# Nanobody designs against a Nevskia phage tail tube protein

Target, the Nevskia phage tail tube protein: MAKKILGRATIKFDGRTVLSKKGSTLDPGGVARTPVVGSRSVHGFTEELTACSLDVKITQTDEIALEEIRAIEDATIVFEGDDGVSYVITGAFSTTTPKLAETEGEISATFSGTSCDRV

Starting nanobody, numbered sequentially along the chain: EVQLQASGGGLVQAGGSLRLSCAASGRIRRILFVAWFRQAPGKEREFVTAIQWGGDGASYTDSVKGRFTISRDNAKNTVYLEMNSLKPEDTAVYYCATPQLGTPRVNASLENWAYWGQGTQVTVSS

Predicted complex (target, then binder):
């Protein structure tokens, strides 16, 4: 059963390092059972695989533009969970269009990667 | 474009073992899952197993659980299928596949899978 983990990410790309706010979340992915709704189900559930997915919140600065975050294709991310477990995500790329919350000066972004390993 | 190459098929006696390989090349940075499907003569292509590229999640169809193991080597951009205790009903063309790049959820349904390799024949004799 997949479990979201609260924590904080360090994102390294293009020789730069960006630290996320606390309260970022990691879903390490895995197998989940999804209820089947409808008349054709034999079992009432199907198995789904979900990706390793990281939701981050980043303080906007003069040195980080939304388009730079959107363009990330090969970052290394260290996620330190509040539970004391760390993950390293390599080959990380942005999976959604980052959004700026102008009132809070905060950029919301989602990443996945080609490797997502517990350390 | 993603290119997938399946290899390692062959003829084996019942009870034997084979290892299939699926090598990914091209635009592979956004691969999040790889699956194996198989198609026996006169039957529909069916899901065998899939693995999460960036983690340890794997799913298997019931008929292969305990006999087949999927694994990956990200350094070689390759997914493996270890097939043990093979039965004649495992005879099929085996295909590897990946969904649309960046897709965060998949299941066994064929419509989830967008890129397909050429198949490799596995034949299990009595």
């Amino acid at each position: 059963m997949a479990k979201k983990i609260l924590g904080r990410a360090t994102i390294k790309f293009d020789g730069r390092t960006v630290l996320s706010k606390k309260g970022s979340t990691l879903d390490p992915g895995g197998v989940a059972r999804t209820p089947v709704v409808g008349s054709r189900s034999v079992h009432g559930f199907t198995e789904e695989l979900t990706a390793c997915s990281l939701d981050v919140k980043i303080t906007q600065t003069d040195e980080i533009a939304l388009e730079e975050i959107r363009a990330i294709e090969d970052a290394t991310i260290v996620f330190e969970g509040d539970d004391g477990v760390s993950y390293v995500i390599t080959g990380a790329f942005s999976t959604t269009t980052p959004k700026l919350a102008e009132t809070e000066g905060e950029i919301s972004a989602t990443f996945s990667g080609t490797s997502c390993d517990r350390v | 474009e993603v290119q997938l190459q399946a290899s390692g098929g062959g003829l084996v006696q019942a009870g034997g073992s084979l290892r299939l390989s699926c090598a990914a090349s091209g635009r592979i940075r956004r691969i999040l899952f790889v699956a194996w499907f198989r198609q026996a003569p006169g039957k529909e292509r069916e899901f065998v197993t899939a693995i999460q590229w960036g983690g340890d999640g794997a799913s298997y169809t019931d008929s292969v659980k305990g006999r087949f193991t999927i694994s990956r080597d990200n350094a070689k951009n390759t997914v493996y299928l270890e097939m043990n205790s093979l039965k004649p009903e495992d005879t099929a063309v085996y295909y590897c596949a990946t969904p649309q790049l960046g897709t965060p959820r998949v299941n066994a349904s064929l419509e989830n899978w967008a890129y397909w390799g050429q198949g490799t024949q596995v034949t299990v004799s009595s």

All structures and binding outcomes are predictions from modelled interfaces, not measurements.

## 1. Arg105 to Leu, Asn107 to Thr, Asn112 to Ser

These three CDR3 mutations caused a large decline in predicted binding, and the starting nanobody remained the working design. Arg105 had formed a salt bridge with target Glu48, which Asn107 also touched, while Asn112 had no stable contact. The variant had no reliable pose, possibly because leucine cannot pair with an acid.

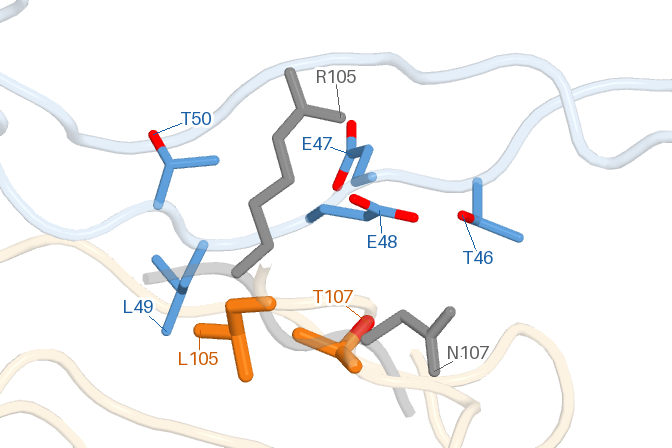
Arg105 to Leu and Asn107 to Thr near target Glu48 and Thr50, with old side chains gray, new ones orange and target residues blue. In every panel, a dashed line is a polar contact in that particular model; the discussion ignores those that don't recur across predictions.

## 2. Phe33 to Pro

Predicted binding deteriorated sharply with Phe33 to Pro in CDR1. The phenyl ring had rested against target Leu49, Thr50 and Ala51. Proline cannot cover that surface and constrains the backbone, which may explain why no dependable complex emerged.

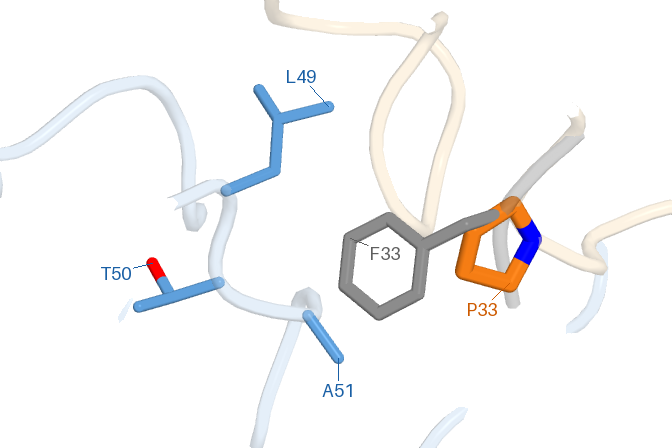
Phe33 to Pro, overlaid on the earlier pose, beside target Leu49, Thr50 and Ala51.

## 3. Leu32 to Gln

The Leu32 to Gln variant was predicted to bind better and became the working design. In CDR1, leucine had contacted target Ala51, Phe93 and Ser112. Glutamine kept the Phe93 contact and hydrogen-bonded to Ser112 and the Gly113 backbone, apparently satisfying polar groups that leucine could not.

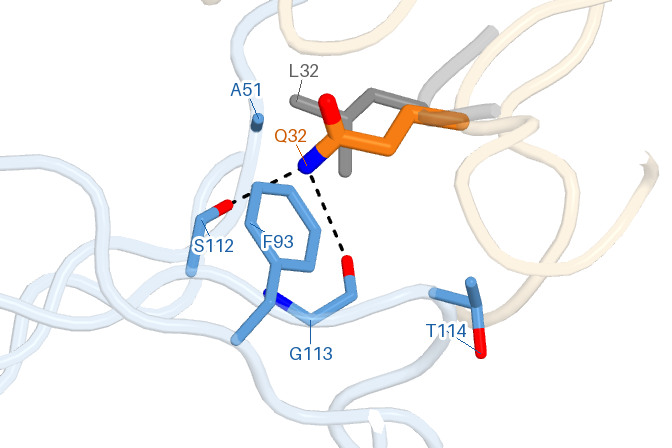
Leu32 to Gln among target Phe93, Ser112 and Gly113.

## 4. Arg29 to Val, Phe33 to Lys, Gly55 to Asp

When these mutations were introduced, the prediction was severe impairment, with no credible pose. CDR1 gave up both the arginine that paired with target Asp74 and the ring at position 33. In CDR2, Gly55 had grazed target Cys116 and Asp117, where an added acid might be repelled. These effects could not be separated.

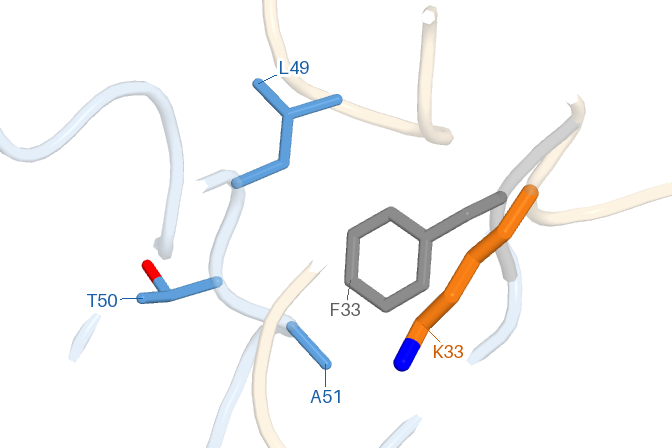
Phe33 to Lys, overlaid on the earlier pose, beside target Leu49, Thr50 and Ala51.

## 5. Gln32 to Ser, Ile51 to Met, Ser59 to Thr

This combination lowered predicted binding. Ser32 only brushed target Ala51 and was probably too short to keep glutamine's hydrogen bonds. In CDR2, Met51 remained peripheral, and Thr59 preserved a hydrogen bond to target Glu47 while contacting Leu49. Gains elsewhere, including a salt bridge from binder Arg72 to target Asp117, did not compensate.

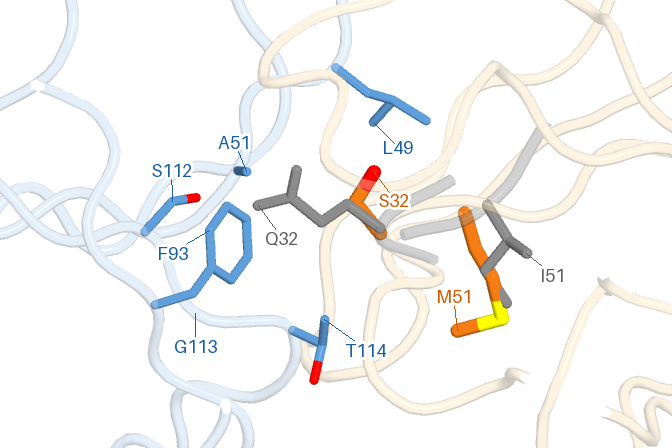
Gln32 to Ser and Ile51 to Met, with target Leu49, Ala51, Ser112 and Gly113.

## 6. Ala50 to Ser, Ile51 to Val, Gly57 to Leu

Modelled binding fell steeply with these CDR2 mutations, and the design could not be placed reliably. All three original residues had lightly touched target Leu49, and Gly57 also Val31. Such marginal contacts did not explain the loss.

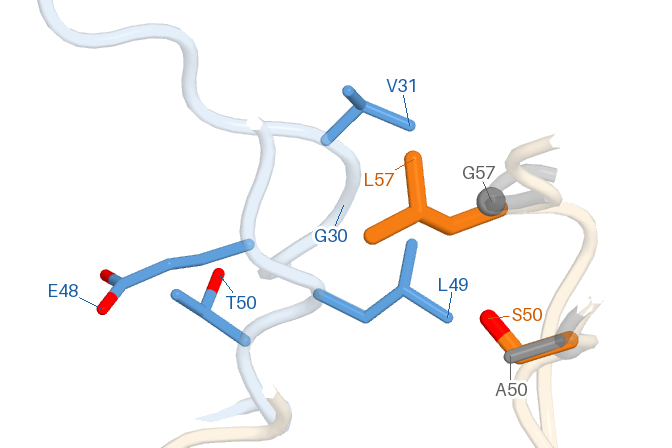
Gly57 to Leu and Ala50 to Ser, overlaid on the earlier pose, near target Val31 and Leu49.

## 7. Ile31 to Val, Gln32 to Asn

This CDR1 variant was predicted to bind worse than the working design. Val31, like isoleucine, only skimmed target Thr114. Asn32 lay against target Ala51 and lost the contacts with Phe93, Ser112 and Gly113, suggesting that the amide needed glutamine's extra methylene to reach its partners.

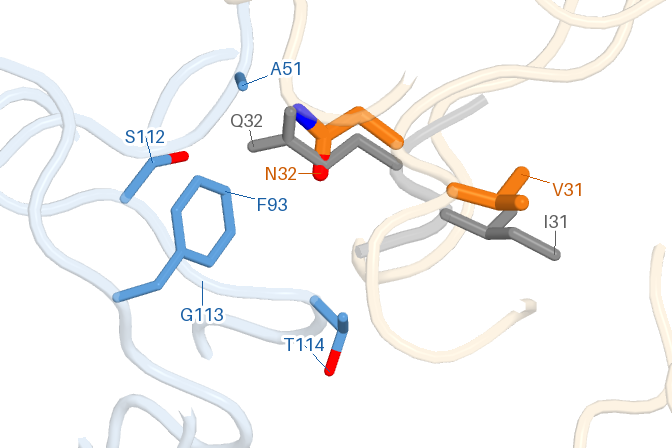
Gln32 to Asn and Ile31 to Val, with target Ala51, Ser112, Gly113 and Thr114.

## 8. Phe33 to Leu, Gly57 to Ser, Ala58 to Val

With these mutations, the computed verdict was major impairment, and no trustworthy pose remained. Gly57 and Ala58 had made only faint contact with target Val31 and Leu49. Leucine kept position 33 hydrophobic but lacked the flat ring, a plausible cause that this design did not isolate.

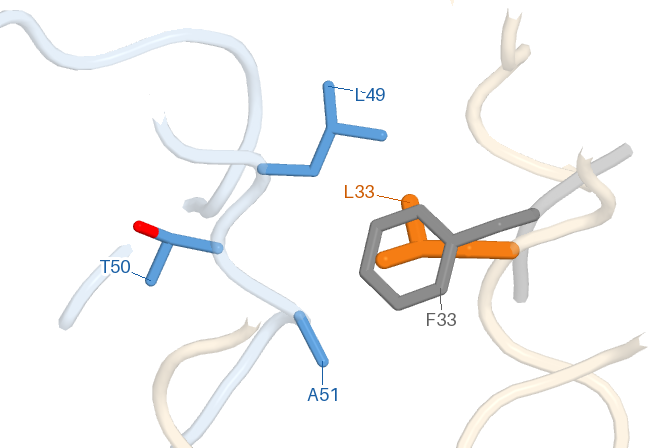
Phe33 to Leu beside target Leu49, Thr50 and Ala51.

## 9. Ile51 to Met, Gly57 to Leu

This pair improved predicted binding and was carried into the working design. Met51 still only grazed target Leu49, whereas Leu57 settled against target Gly30, Val31 and Leu49, a nonpolar patch that glycine had scarcely reached. Leucine was the likelier contributor, although its presence in design 6 indicated that the neighbouring residues mattered.

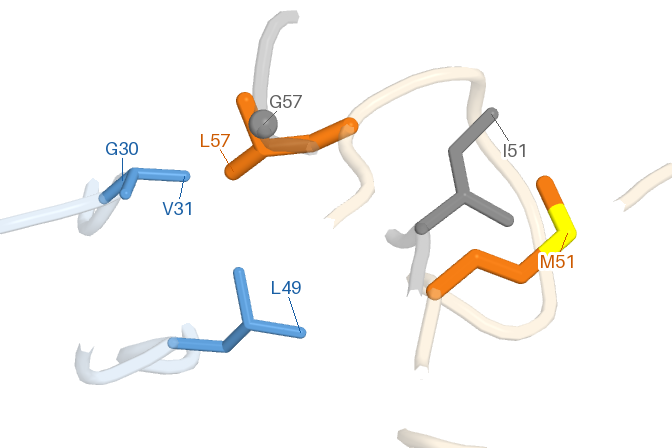
Gly57 to Leu and Ile51 to Met near target Gly30, Val31 and Leu49.

## 10. Pro104 to Phe

Predicted binding weakened with Pro104 to Phe in CDR3. The backbone hydrogen bond to target Ala51 persisted, the ring reached target Thr95 and Ser112, and binder Gln52 gained contact with Thr114. The contacts did not account for the decline; proline may have helped hold the loop in shape.

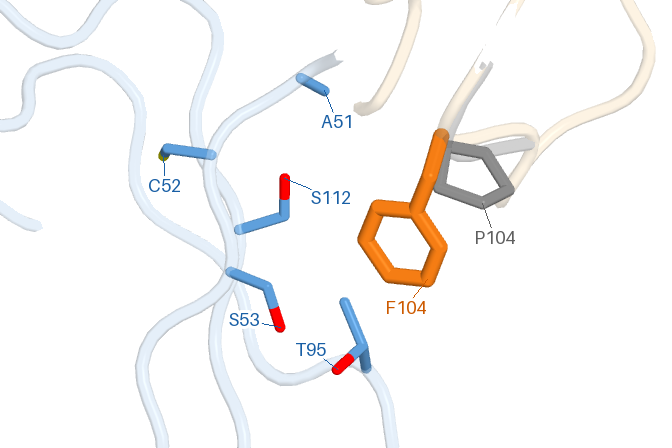
Pro104 to Phe near target Ala51, Thr95 and Ser112.

## 11. Gly54 to Ser, Ser59 to Asp, Pro104 to Lys

This variant was predicted to bind far worse and had no well-defined pose. Gly54 and Pro104 had formed backbone hydrogen bonds with target Thr114 and Ala51, respectively, and replacing them may have altered loop geometry. Asp59 also put an acid where serine had hydrogen-bonded to target Glu47, probably causing repulsion.

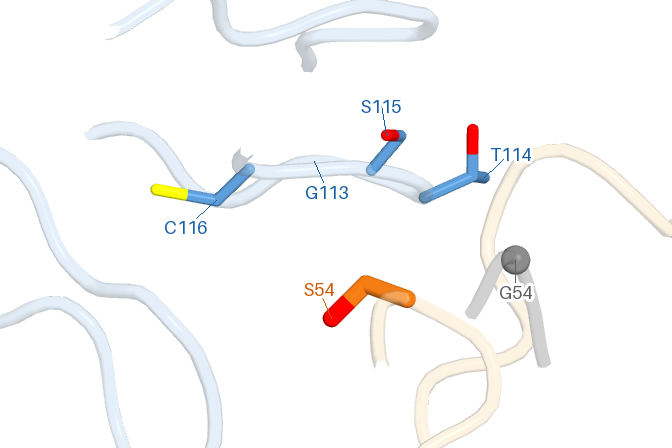
Gly54 to Ser beside target Gly113, Thr114, Ser115 and Cys116.

## 12. Gln32 to Leu, Leu57 to Gly, Pro104 to Arg

When two reversions were combined with Pro104 to Arg, the prediction was impairment. Leu32 lost the hydrogen bonds to target Ser112 and Gly113, and Gly57 largely vacated the nonpolar patch. Arg104 kept the backbone bond to target Ala51 and added a hydrogen bond to Ser53, apparently too little to offset the losses.

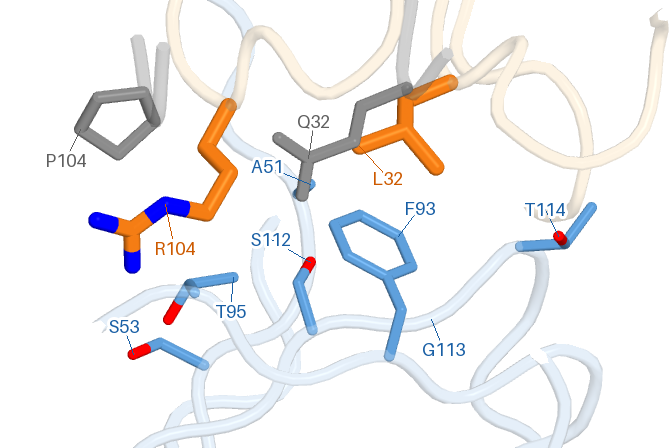
Pro104 to Arg and Gln32 to Leu, with target Ala51, Ser53, Phe93 and Ser112.

## 13. Ala50 to Asp

This single CDR2 mutation produced a large predicted decline and no convincing complex. Alanine had only just touched target Leu49. A charge beside that hydrophobic side chain may have been costly to bury, or may have disturbed the nanobody itself. Serine here, in design 6, had also accompanied a steep loss.

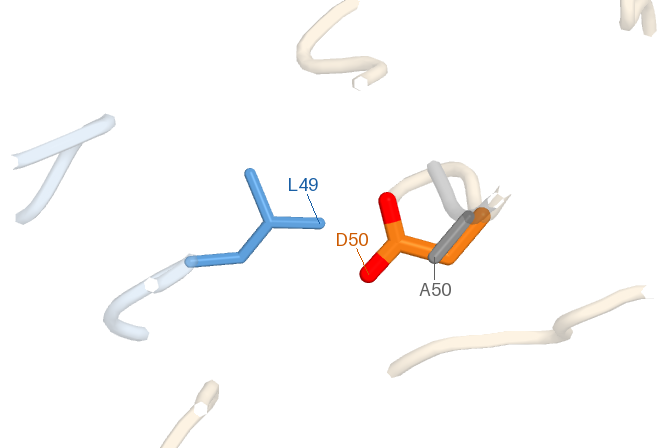
Ala50 to Asp, overlaid on the earlier pose, beside target Leu49.

## 14. Arg29 to Lys, Phe33 to Gln

Modelled binding deteriorated greatly with this CDR1 pair, leaving the pose unresolved. Arg29 had contacted target Glu73 and paired with Asp74, and lysine preserved its charge. The missing ring over target Leu49 to Ala51 was therefore the likelier cause, consistent with designs 2, 4 and 8.

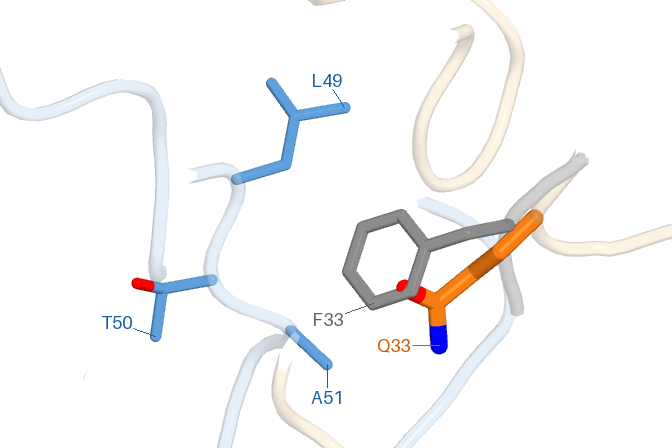
Phe33 to Gln, overlaid on the earlier pose, beside target Leu49, Thr50 and Ala51.

## 15. Gln52 to Tyr, Val106 to Tyr

The double tyrosine variant was predicted to bind much worse, with no reliable placement. Gln52 in CDR2 had contacted target Ser115. Val106 in CDR3 had rested on target Leu49 and hydrogen-bonded to it, backbone to backbone. Either bulky ring may have crowded the interface.

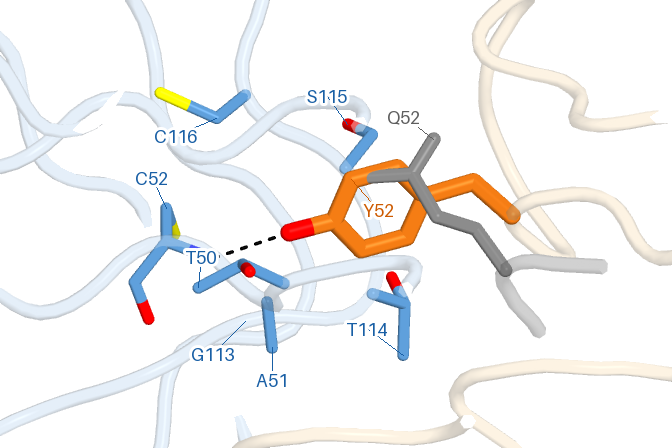
Gln52 to Tyr near target Thr50, Ala51, Thr114 and Ser115.

## 16. Arg29 to Glu

With Arg29 to Glu, the computed verdict was impairment. The salt bridge to target Asp74 disappeared, and glutamate only brushed target Glu73, Gly91 and Thr114. The complex persisted, but this acidic target loop appeared to prefer a positive partner.

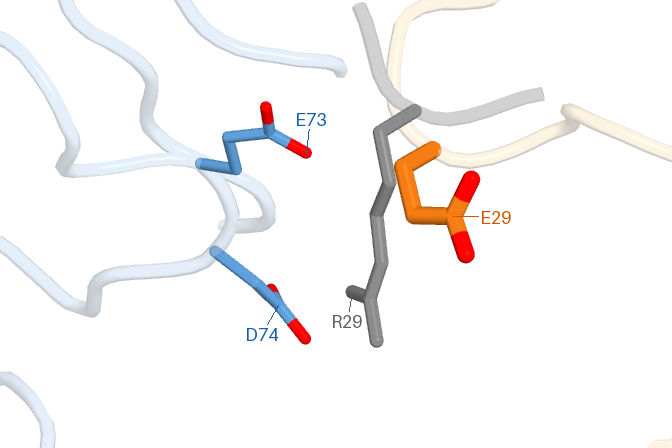
Arg29 to Glu beside target Glu73 and Asp74.

## 17. Arg105 to Lys

This CDR3 mutation left predicted binding about the same and was not retained. Lysine contacted target Glu48 and Thr50, as arginine did in the working design, suggesting that either long, basic side chain suited the site.

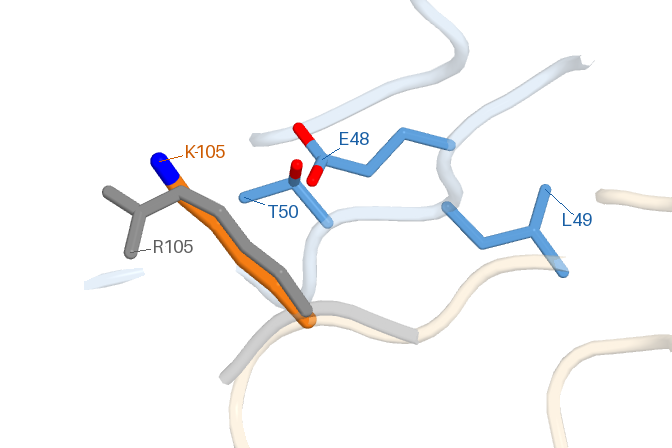
Arg105 to Lys near target Glu48, Leu49 and Thr50.

## 18. Phe33 to Tyr, Leu101 to Pro, Gly102 to Ala

Predicted binding improved greatly with these mutations, and all were retained. Tyr33 kept a ring against target Leu49 and Ala51 and added hydrogen bonds to their backbone, presumably through its hydroxyl. In CDR3, Ala102 gained contact with target Phe93. Pro101, like leucine, had no stable contact but may have stiffened the loop. The individual contributions were not isolated.

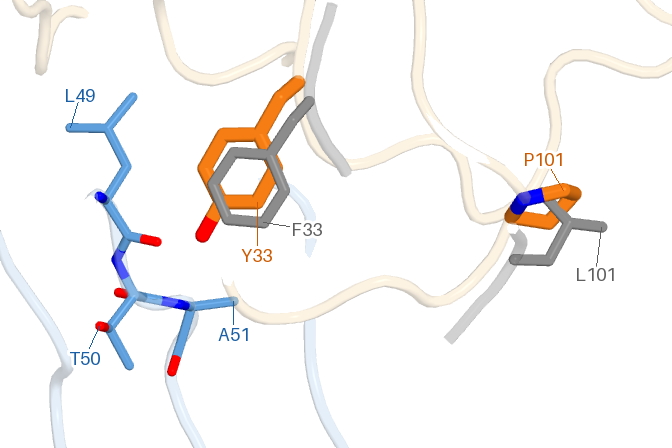
Phe33 to Tyr and Leu101 to Pro, with target Leu49, Thr50 and Ala51.

## What the predictions favor for this target

Design 18 was the best overall, with a confidently modelled interface and far better predicted binding than the starting nanobody. It carried Gln32, Tyr33, Met51, Leu57, Pro101 and Ala102.

Final sequence: EVQLQASGGGLVQAGGSLRLSCAASGRIRRIQYVAWFRQAPGKEREFVTAMQWGGDLASYTDSVKGRFTISRDNAKNTVYLEMNSLKPEDTAVYYCATPQPATPRVNASLENWAYWGQGTQVTVSS

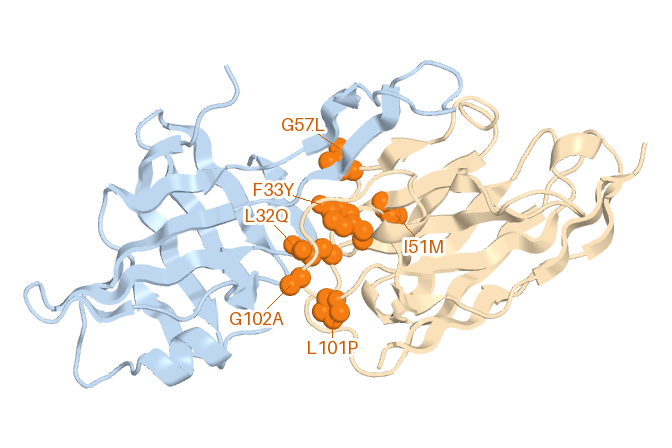
The final complex, with the target pale blue, the binder pale orange and side chains that differ from the start as orange spheres.

The predictions favored an aromatic ring at binder position 33 against target Leu49 to Ala51, with tyrosine in the best design. Binder Pro104 and Val106 held the same strand through backbone hydrogen bonds. Position 32 suited glutamine, which reached target Ser112 and Gly113, and position 57 suited leucine against target Val31 and Leu49, alongside binder Ala50 and Met51. The target's acids were met by Arg29 at Asp74, arginine or lysine 105 at Glu48, and the Ser59 hydroxyl at Glu47.

The predictions disfavored losing the ring at 33, shortening Gln32, replacing Pro104 with a large residue, and placing acids at 29 or 50. Evidence against aspartate at 59, serine at 54 and tyrosine at 52 or 106 came only from combined mutations.